# Building a minibinder against an MD-2-related lipid-recognition protein, mutation by mutation

The target is the MD-2-related lipid-recognition domain-containing protein from Cellia, and the binder is a 74-residue minibinder.

Target sequence: MDKTCSLLGMLSVLVATLHGMQFDFERTEQLSGFDVFYSTLRVRKYNRTTIVLNGTFAPKIVLNNSYRVSTELYHSPLGNQQFNLYPMKLPAKQVCDFMDTLHDEYGQYMVNVYNLPERGTCPIYPREVYTIGKIFPSEVIPPYLPKGLWKVYIITWLDDVEVSKFEWIVKARTEFFV

Starting binder sequence: MKKLEEMNKKELDKEYGRLHKQLFIAAAFVKDPEKFASMQQLNKIADDVIGKNATHEKYIELNKKAQKLLKDVQ

Predicted starting complex, target first:
Amino acid sequence: MDKTCSLLGMLSVLVATLHGMQFDFERTEQLSGFDVFYSTLRVRKYNRTTIVLNGTFAPKIVLNNSYRVSTELYHSPLGNQQFNLYPMKLPAKQVCDFMDTLHDEYGQYMVNVYNLPERGTCPIYPREVYTIGKIFPSEVIPPYLPKGLWKVYIITWLDDVEVSKFEWIVKARTEFFV
Amino acid sequence: MKKLEEMNKKELDKEYGRLHKQLFIAAAFVKDPEKFASMQQLNKIADDVIGKNATHEKYIELNKKAQKLLKDVQ
Repeated sequence: MDKTCSLLGMLSVLVATLHGMQFDFERTEQLSGFDVFYSTLRVRKYNRTTIVLNGTFAPKIVLNNSYRVSTELYHSPLGNQQFNLYPMKLPAKQVCDFMDTLHDEYGQYMVNVYNLPERGTCPIYPREVYTIGKIFPSEVIPPYLPKGLWKVYIITWLDDVEVSKFEWIVKARTEFFV
Repeated sequence: MKKLEEMNKKELDKEYGRLHKQLFIAAAFVKDPEKFASMQQLNKIADDVIGKNATHEKYIELNKKAQKLLKDVQ
């Protein structure tokens, strides 16, 4: 490839990175539902600039559409422990519909996620889904979300009774070296 | 240009997903307590409709409320 073509390619990548927000995994923790899900997912620093998610996630029971998944979002503009409720949340979905939506809208970002149930799988039988070196796919996040820490609770319900809760924290920052 | 009343429940579910994505982004800039409360109310209505075998009328009502709120916050 001509060096001139390489420089134009590099400039295009630079412009794209200057335009976007960078998100990194900060922490994940299972808060409840140890009889419903098994998780060893852990956020690890791979090197000074790369943060990855490693581990295994598995339902321990058969999941059908009697189970629903919902989210609650909080935002810390200062990047500290002062979290404010975000007024919009993702709509609750039956678990199999949630998985279908994951495939339809985010399937291209599931690189380094293994043994995920295929689209249309319902019920979902116990299986180990695992990640090796998963980097947060920043391009899935709508543009213009404010920087800071974002906390997402992912809550599983059986007939309106909470049966599992996970906490996810991600850090949103502008990718400028200031 | 398909009207909400001409959509079936599956189409209305998908349409709400489209409106919801826009409202989710707009929520980052909402400072008015009334608009904040309207978004929380919409979340509660959506939870009673999406994935709950709600009536066709409930799906239409959800989408109409989302359209109106989106217009108000943009």

The structures here are models, and whether a mutation helps, hurts or leaves binding unchanged is a computed judgment, not a measurement.

The binder sits mainly on a proline-rich target loop running from L85 to Q94. This loop offers greasy surface (P87, M88, L90, P91), two positive charges (K89, K93) and exposed backbone. Around it lie a second loop, P142 to P146, the strand residues R68, L73 and W150, and the acidic D160.

Two binder helices cover this surface. In helix 1, Y16, H20, L23, F24, A27 and A28 face the target. In helix 2, the contacts come from F36, M39, N43, D47, I50, G51 and K52. Each variant below is compared with the baseline, meaning the best design so far.

## 1. G17M

Binder residue G17 is in helix 1, one turn before L23 and next to Y16, which rests on target P91. With no side chain, G17 itself has no steady contact with the target. The mutation puts a long, nonpolar side chain there.

This variant ranks higher than the starting design and becomes the baseline. M17 now packs against P91, and the likely benefit is extra nonpolar contact where there was none. Nearby, H20 gives up its own contact with P91.

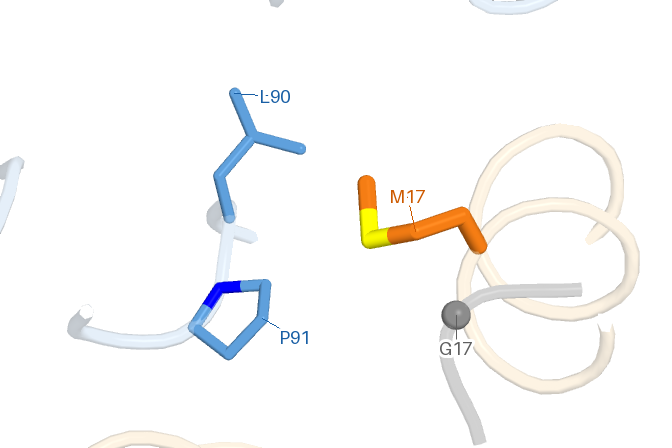
Close-up of G17M with target residues L90 and P91; the old side chain is gray, the new one orange and the target blue. These views use one predicted model apiece and draw its polar contacts as dashes; the text goes by what most predictions agree on, which may be fewer bonds.

## 2. N53D

N53 lies in the loop after helix 2, at the edge of the interface, where it only grazes target Q94. The mutation replaces a neutral side chain with a negatively charged one of similar size.

The change is predicted to be tolerated, with no real difference in rank, so the baseline stays. D53 has no steady contact with the target. Since N53 contributed so little, there was probably little to lose.

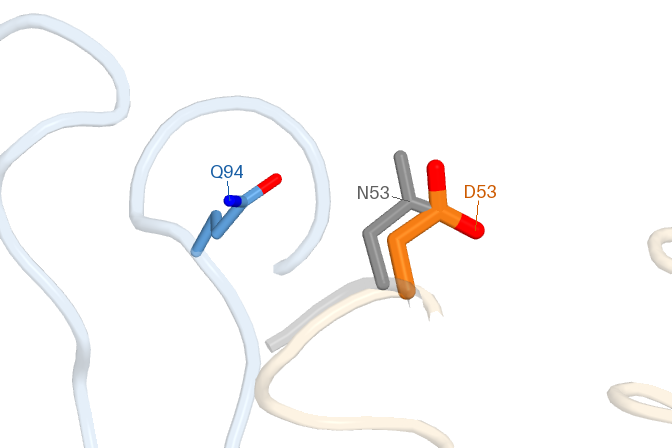
Close-up of N53D with target residue Q94.

## 3. L23G

L23, in the middle of helix 1, packs its branched nonpolar side chain on target M88. The mutation removes that side chain entirely.

Predicted affinity is far lower, and the baseline is kept. G23 has only a trace of contact with M88, and contacts made by D47 and I50 in helix 2 are also lost. The probable cause is the missing nonpolar bulk over M88, though glycine also tends to loosen a helix.

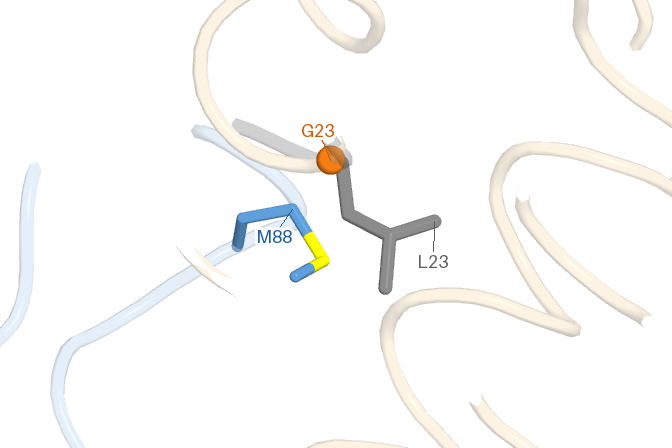
Close-up of L23G with target residue M88.

## 4. D47Y

In helix 2, D47 forms a salt bridge with target K89, hydrogen-bonds to the backbone of A92 and packs on A92. The mutation exchanges this small acid for a large, uncharged aromatic residue.

The variant ranks lower, and the baseline does not change. Y47 is hardly idle: it packs on R68 and A92, and its side chain hydrogen-bonds to D160. But the salt bridge with K89 is gone, as is the one between binder D13 and target K93. Losing charge pairing with the target's lysines plausibly outweighs the new contacts.

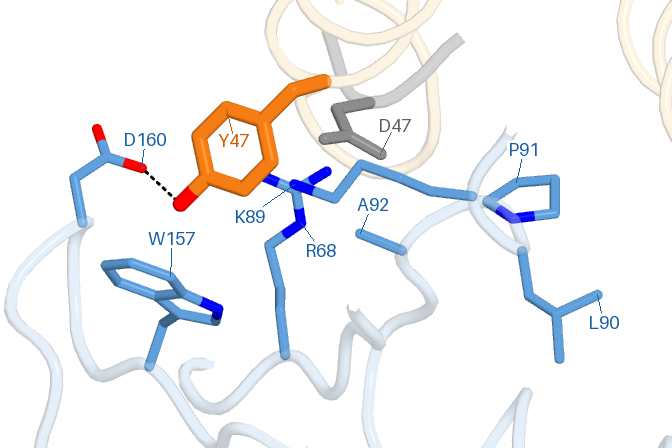
Close-up of D47Y with target residues R68, K89, L90, P91, A92, W157 and D160.

## 5. H20N

H20 is on the face of helix 1 that looks onto the proline-rich loop. In the baseline it packs on target M88, K89 and L90, and its side chain hydrogen-bonds to the backbone of K89. The mutation substitutes a smaller polar side chain.

This one is predicted to be advantageous, and the variant, carrying both M17 and N20, is the new baseline. N20 keeps the hydrogen bond to the backbone of K89 but loses the packing. The contacts alone do not explain the gain; they show only that the smaller side chain can still satisfy that polar spot.

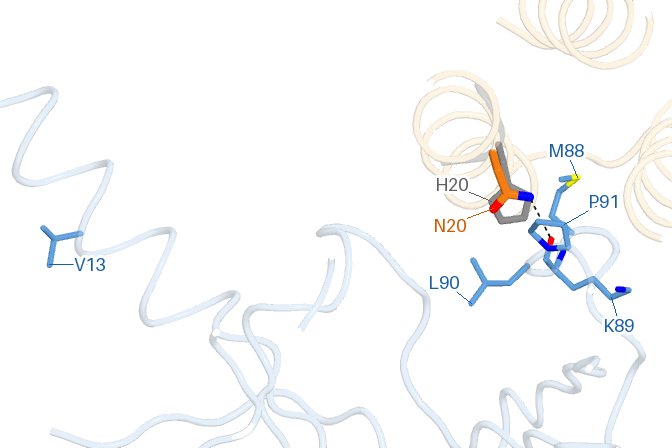
Close-up of H20N with target residues V13, M88, K89, L90 and P91.

## 6. G51A

G51 is near the end of helix 2, where its backbone hydrogen-bonds with the backbone of target A92. The mutation adds a single methyl group.

There is no meaningful change in rank, so the baseline holds. A51 keeps the backbone bond, packs on A92 and gains a backbone hydrogen bond to Q94. Meanwhile, neighboring K52 loses its packing on R68 and its salt bridge with D160. These gains and losses may roughly cancel.

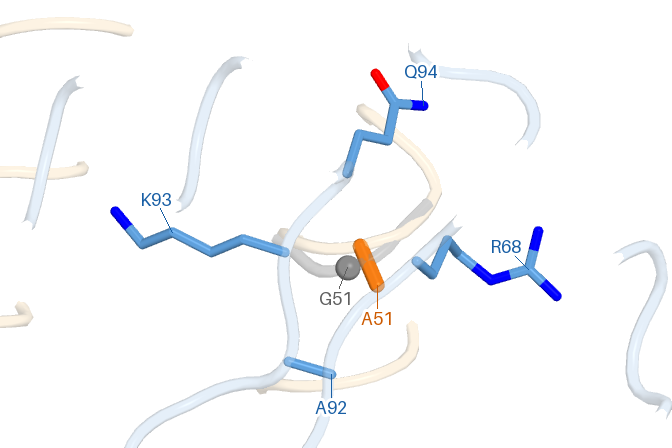
Close-up of G51A with target residues R68, A92, K93 and Q94.

## 7. I50W

I50, in helix 2, packs on target P91 and K93. The mutation brings in a much larger aromatic side chain.

Predicted affinity is lower, and the baseline remains in place. W50 still packs on P91 and K93 and adds A92. Around it, however, G51 loses its backbone bond with A92, and K52 loses its contacts with R68 and D160. The likely problem is size: the larger ring seems to gain packing at its neighbors' expense.

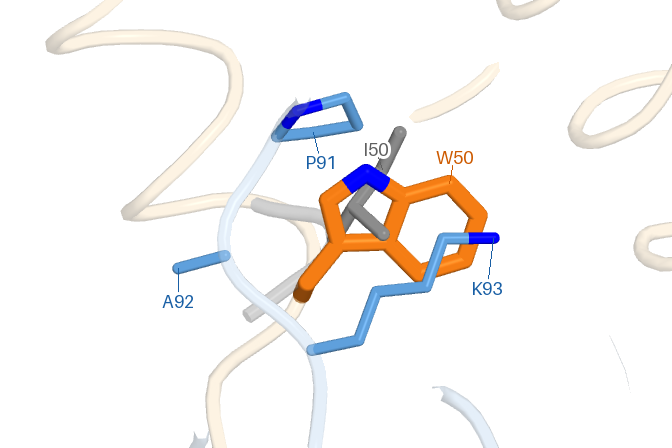
Close-up of I50W with target residues P91, A92 and K93.

## 8. N43Q

N43 is a central polar residue of helix 2. Its side chain hydrogen-bonds to the backbone of both P87 and K89 on the target, and it also packs on M88 and K89. The mutation keeps the same amide group but makes the side chain longer.

The variant ranks lower, leaving the baseline as it was. Q43 still packs on M88 and K89 and bonds to the backbone of K89, but the bond to P87 is lost. The extra length probably fits this pair of backbone partners less well.

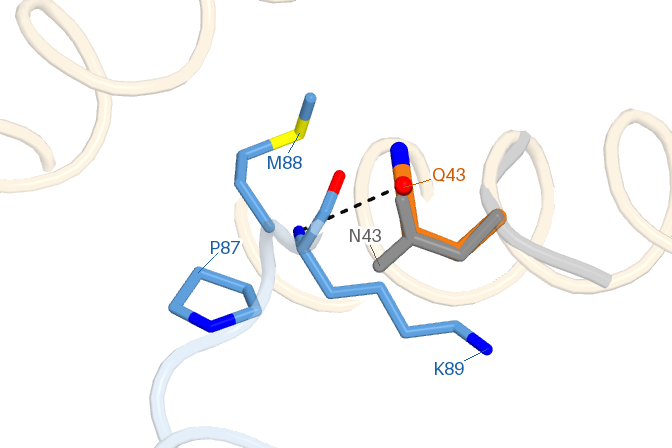
Close-up of N43Q with target residues P87, M88 and K89.

## 9. N53R

Back at loop position 53, where N53 barely reaches target Q94, the mutation installs a long, positively charged side chain.

The model treats it as neutral, and the baseline is unchanged. R53 does make new contacts: it packs on and hydrogen-bonds to Q94, and forms a salt bridge with D97. One plausible reading is that contacts at this exposed edge add little, perhaps because a flexible side chain must be held still to make them.

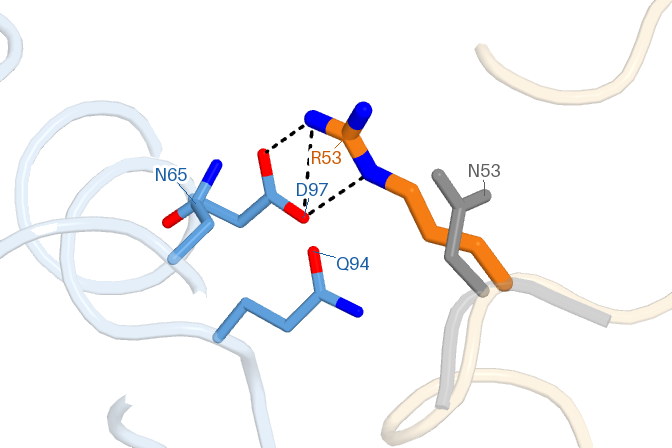
Close-up of N53R with target residues N65, Q94 and D97.

## 10. Q40N

Q40, in helix 2, lies close to target L85 and P87 but touches both only lightly. The mutation shortens the side chain while keeping its amide.

It is predicted to be damaging, so the baseline stands. N40 retains a faint contact with P87 and none with L85, while nearby N43 stops packing on M88. Shorter reach may contribute, but such slight contacts do not fully explain the drop.

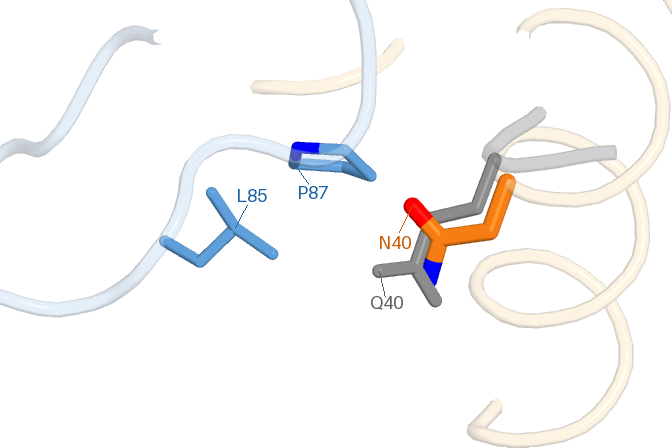
Close-up of Q40N with target residues L85 and P87.

## 11. A27V

A27 is a small residue in helix 1, packed against target Y86, P87 and M88. The mutation adds modest, branched nonpolar bulk.

The variant ranks far lower, and the baseline is retained. V27 touches the same three residues, so the list of contacts does not account for the result. Crowding is a reasonable suspicion, as the added bulk sits where the helix already lies close to the target.

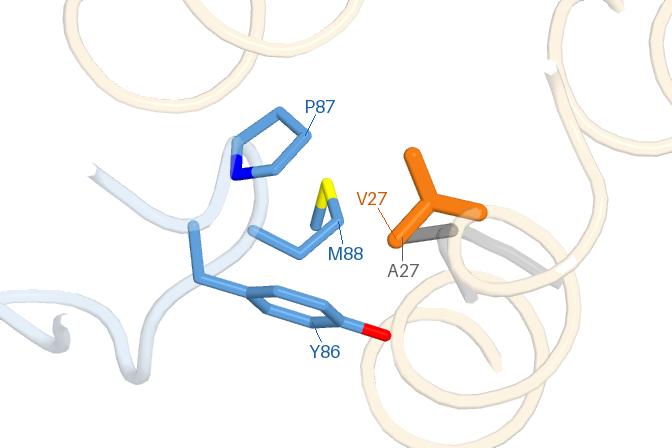
Close-up of A27V with target residues Y86, P87 and M88.

## 12. A28K

Next door, A28 packs on target P146, and its backbone hydrogen-bonds to Y86. The mutation swaps the small side chain for a long, positively charged one.

Rank is essentially the same, and the baseline carries on. K28 preserves both contacts and adds a side-chain hydrogen bond to the backbone of Y144. The long side chain evidently finds room in the model, but the cost of ordering it and shedding water may offset the new bond.

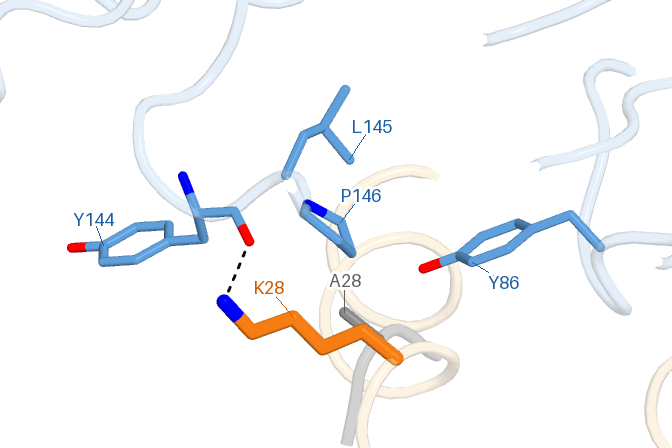
Close-up of A28K with target residues Y86, Y144, L145 and P146.

## 13. F24M

F24 reaches the greasiest part of the site from helix 1, packing on target L73, Y86, M88, L145 and W150. Its backbone also hydrogen-bonds to Y86. The mutation replaces the aromatic ring with a flexible nonpolar chain.

The swap is predicted to be tolerated, giving no reason to move the baseline. M24 keeps the backbone bond and the packing on L73, Y86 and M88, gains K89, and loses L145 and W150. Both side chains are large and nonpolar, which probably matters more here than the ring.

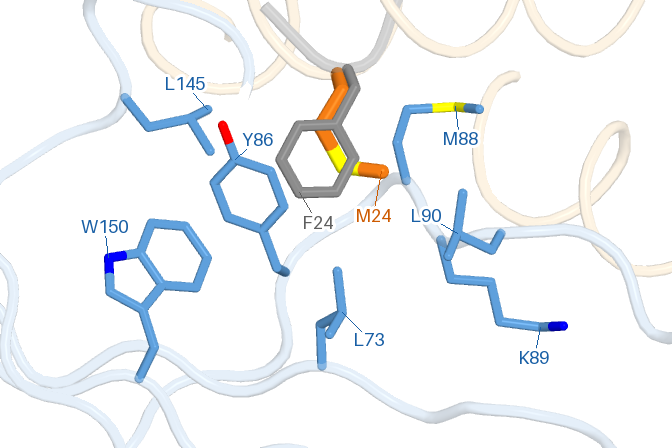
Close-up of F24M with target residues L73, Y86, M88, K89, L90, L145 and W150.

## 14. E6D

E6 lies in the loop before helix 1 and has no steady contact with the target. The mutation shortens the side chain but keeps its negative charge.

Predicted affinity is about equal, and the baseline stays put. D6 makes no steady contact either, so a mild change away from the interface has little to act on.

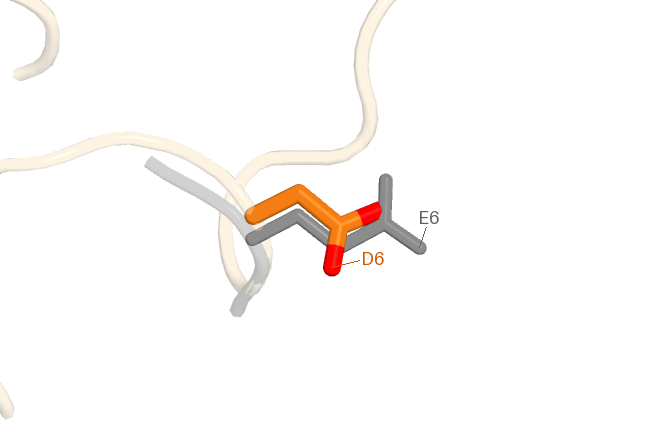
Close-up of E6D, where no target residue is close enough to be drawn.

## 15. N43F

Returning to position 43, where N43 hydrogen-bonds to the backbone of target P87 and K89, the mutation replaces the amide with a large aromatic ring.

This is predicted to be strongly damaging, and the baseline is kept. F43 packs on P87 and K89 but makes neither hydrogen bond. A nonpolar ring cannot replace those bonds, which likely leaves polar backbone groups unsatisfied.

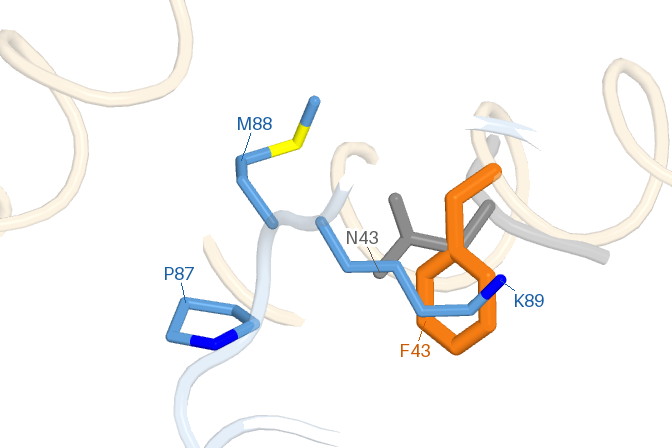
Close-up of N43F with target residues P87, M88 and K89.

## 16. D13E

D13, near the start of helix 1, forms a salt bridge with target K93. The mutation lengthens the side chain and keeps the charge.

The two versions rank about level, so the baseline persists. E13 makes the same salt bridge, consistent with charge mattering more than exact length.

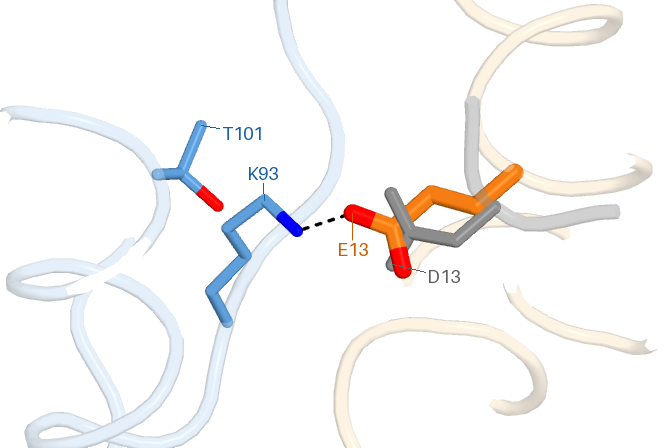
Close-up of D13E with target residues K93 and T101.

## 17. N20F

At position 20, the baseline's N20 hydrogen-bonds to the backbone of target K89. The mutation gives up that polar group for a large aromatic side chain.

It is predicted to be neutral, and the baseline is not replaced. F20 loses the hydrogen bond but packs on M88, K89 and L90. The nonpolar packing probably compensates for the lost bond.

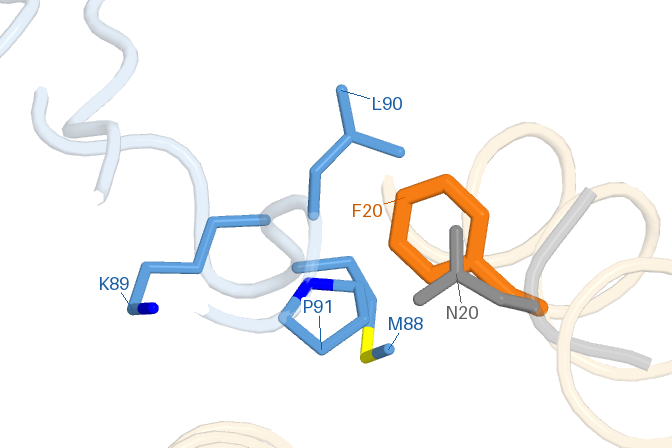
Close-up of N20F with target residues M88, K89, L90 and P91.

## The resulting design

The best design carries two mutations, G17M and H20N, and is predicted to rank far above the starting one.

Final binder sequence: MKKLEEMNKKELDKEYMRLNKQLFIAAAFVKDPEKFASMQQLNKIADDVIGKNATHEKYIELNKKAQKLLKDVQ

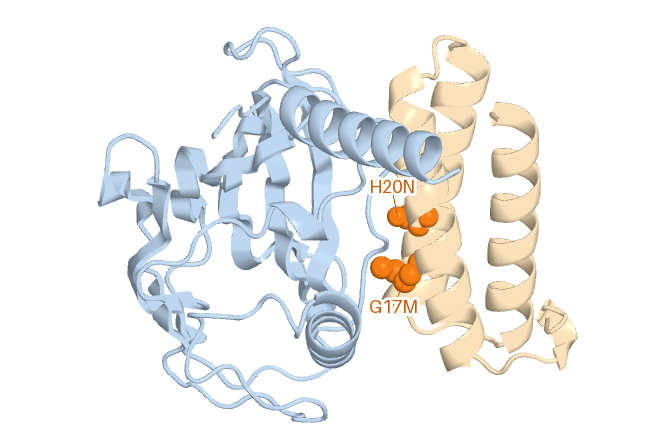
The whole final complex, with the target in pale blue, the binder in pale orange, and the side chains that differ from the start as orange spheres.

## What this target wants from a binder

The predictions favor a helix 1 that lays nonpolar side chains along the proline-rich loop. Position 23 needs real bulk over M88, where leucine serves and glycine fails badly. Position 24 accepts phenylalanine or methionine, and methionine at 17 improves on glycine by covering P91. Position 27 should stay small, since even valine is costly there. Position 20 is less strict: asparagine ranks above histidine, yet phenylalanine does about as well as asparagine.

Helix 2 needs more exact polar chemistry. Asparagine at 43 suits the loop backbone better than the longer glutamine and much better than phenylalanine. Aspartate at 47 pairs with K89, and tyrosine is a poor substitute. An acid at 13, in helix 1, similarly pairs with K93, and either length will do. At 50, isoleucine is favored over bulky tryptophan, and at 40, glutamine over asparagine, for reasons that remain unclear.

Positions 28, 51 and 53 tolerate the changes tried, and so does position 6, away from the interface. New contacts at 28 and 53 bring no predicted gain, so a longer contact list is not in itself a better design. The main things to avoid are extra bulk where the helices sit close, loss of nonpolar cover over M88, and loss of the polar groups that meet the loop's backbone and lysines.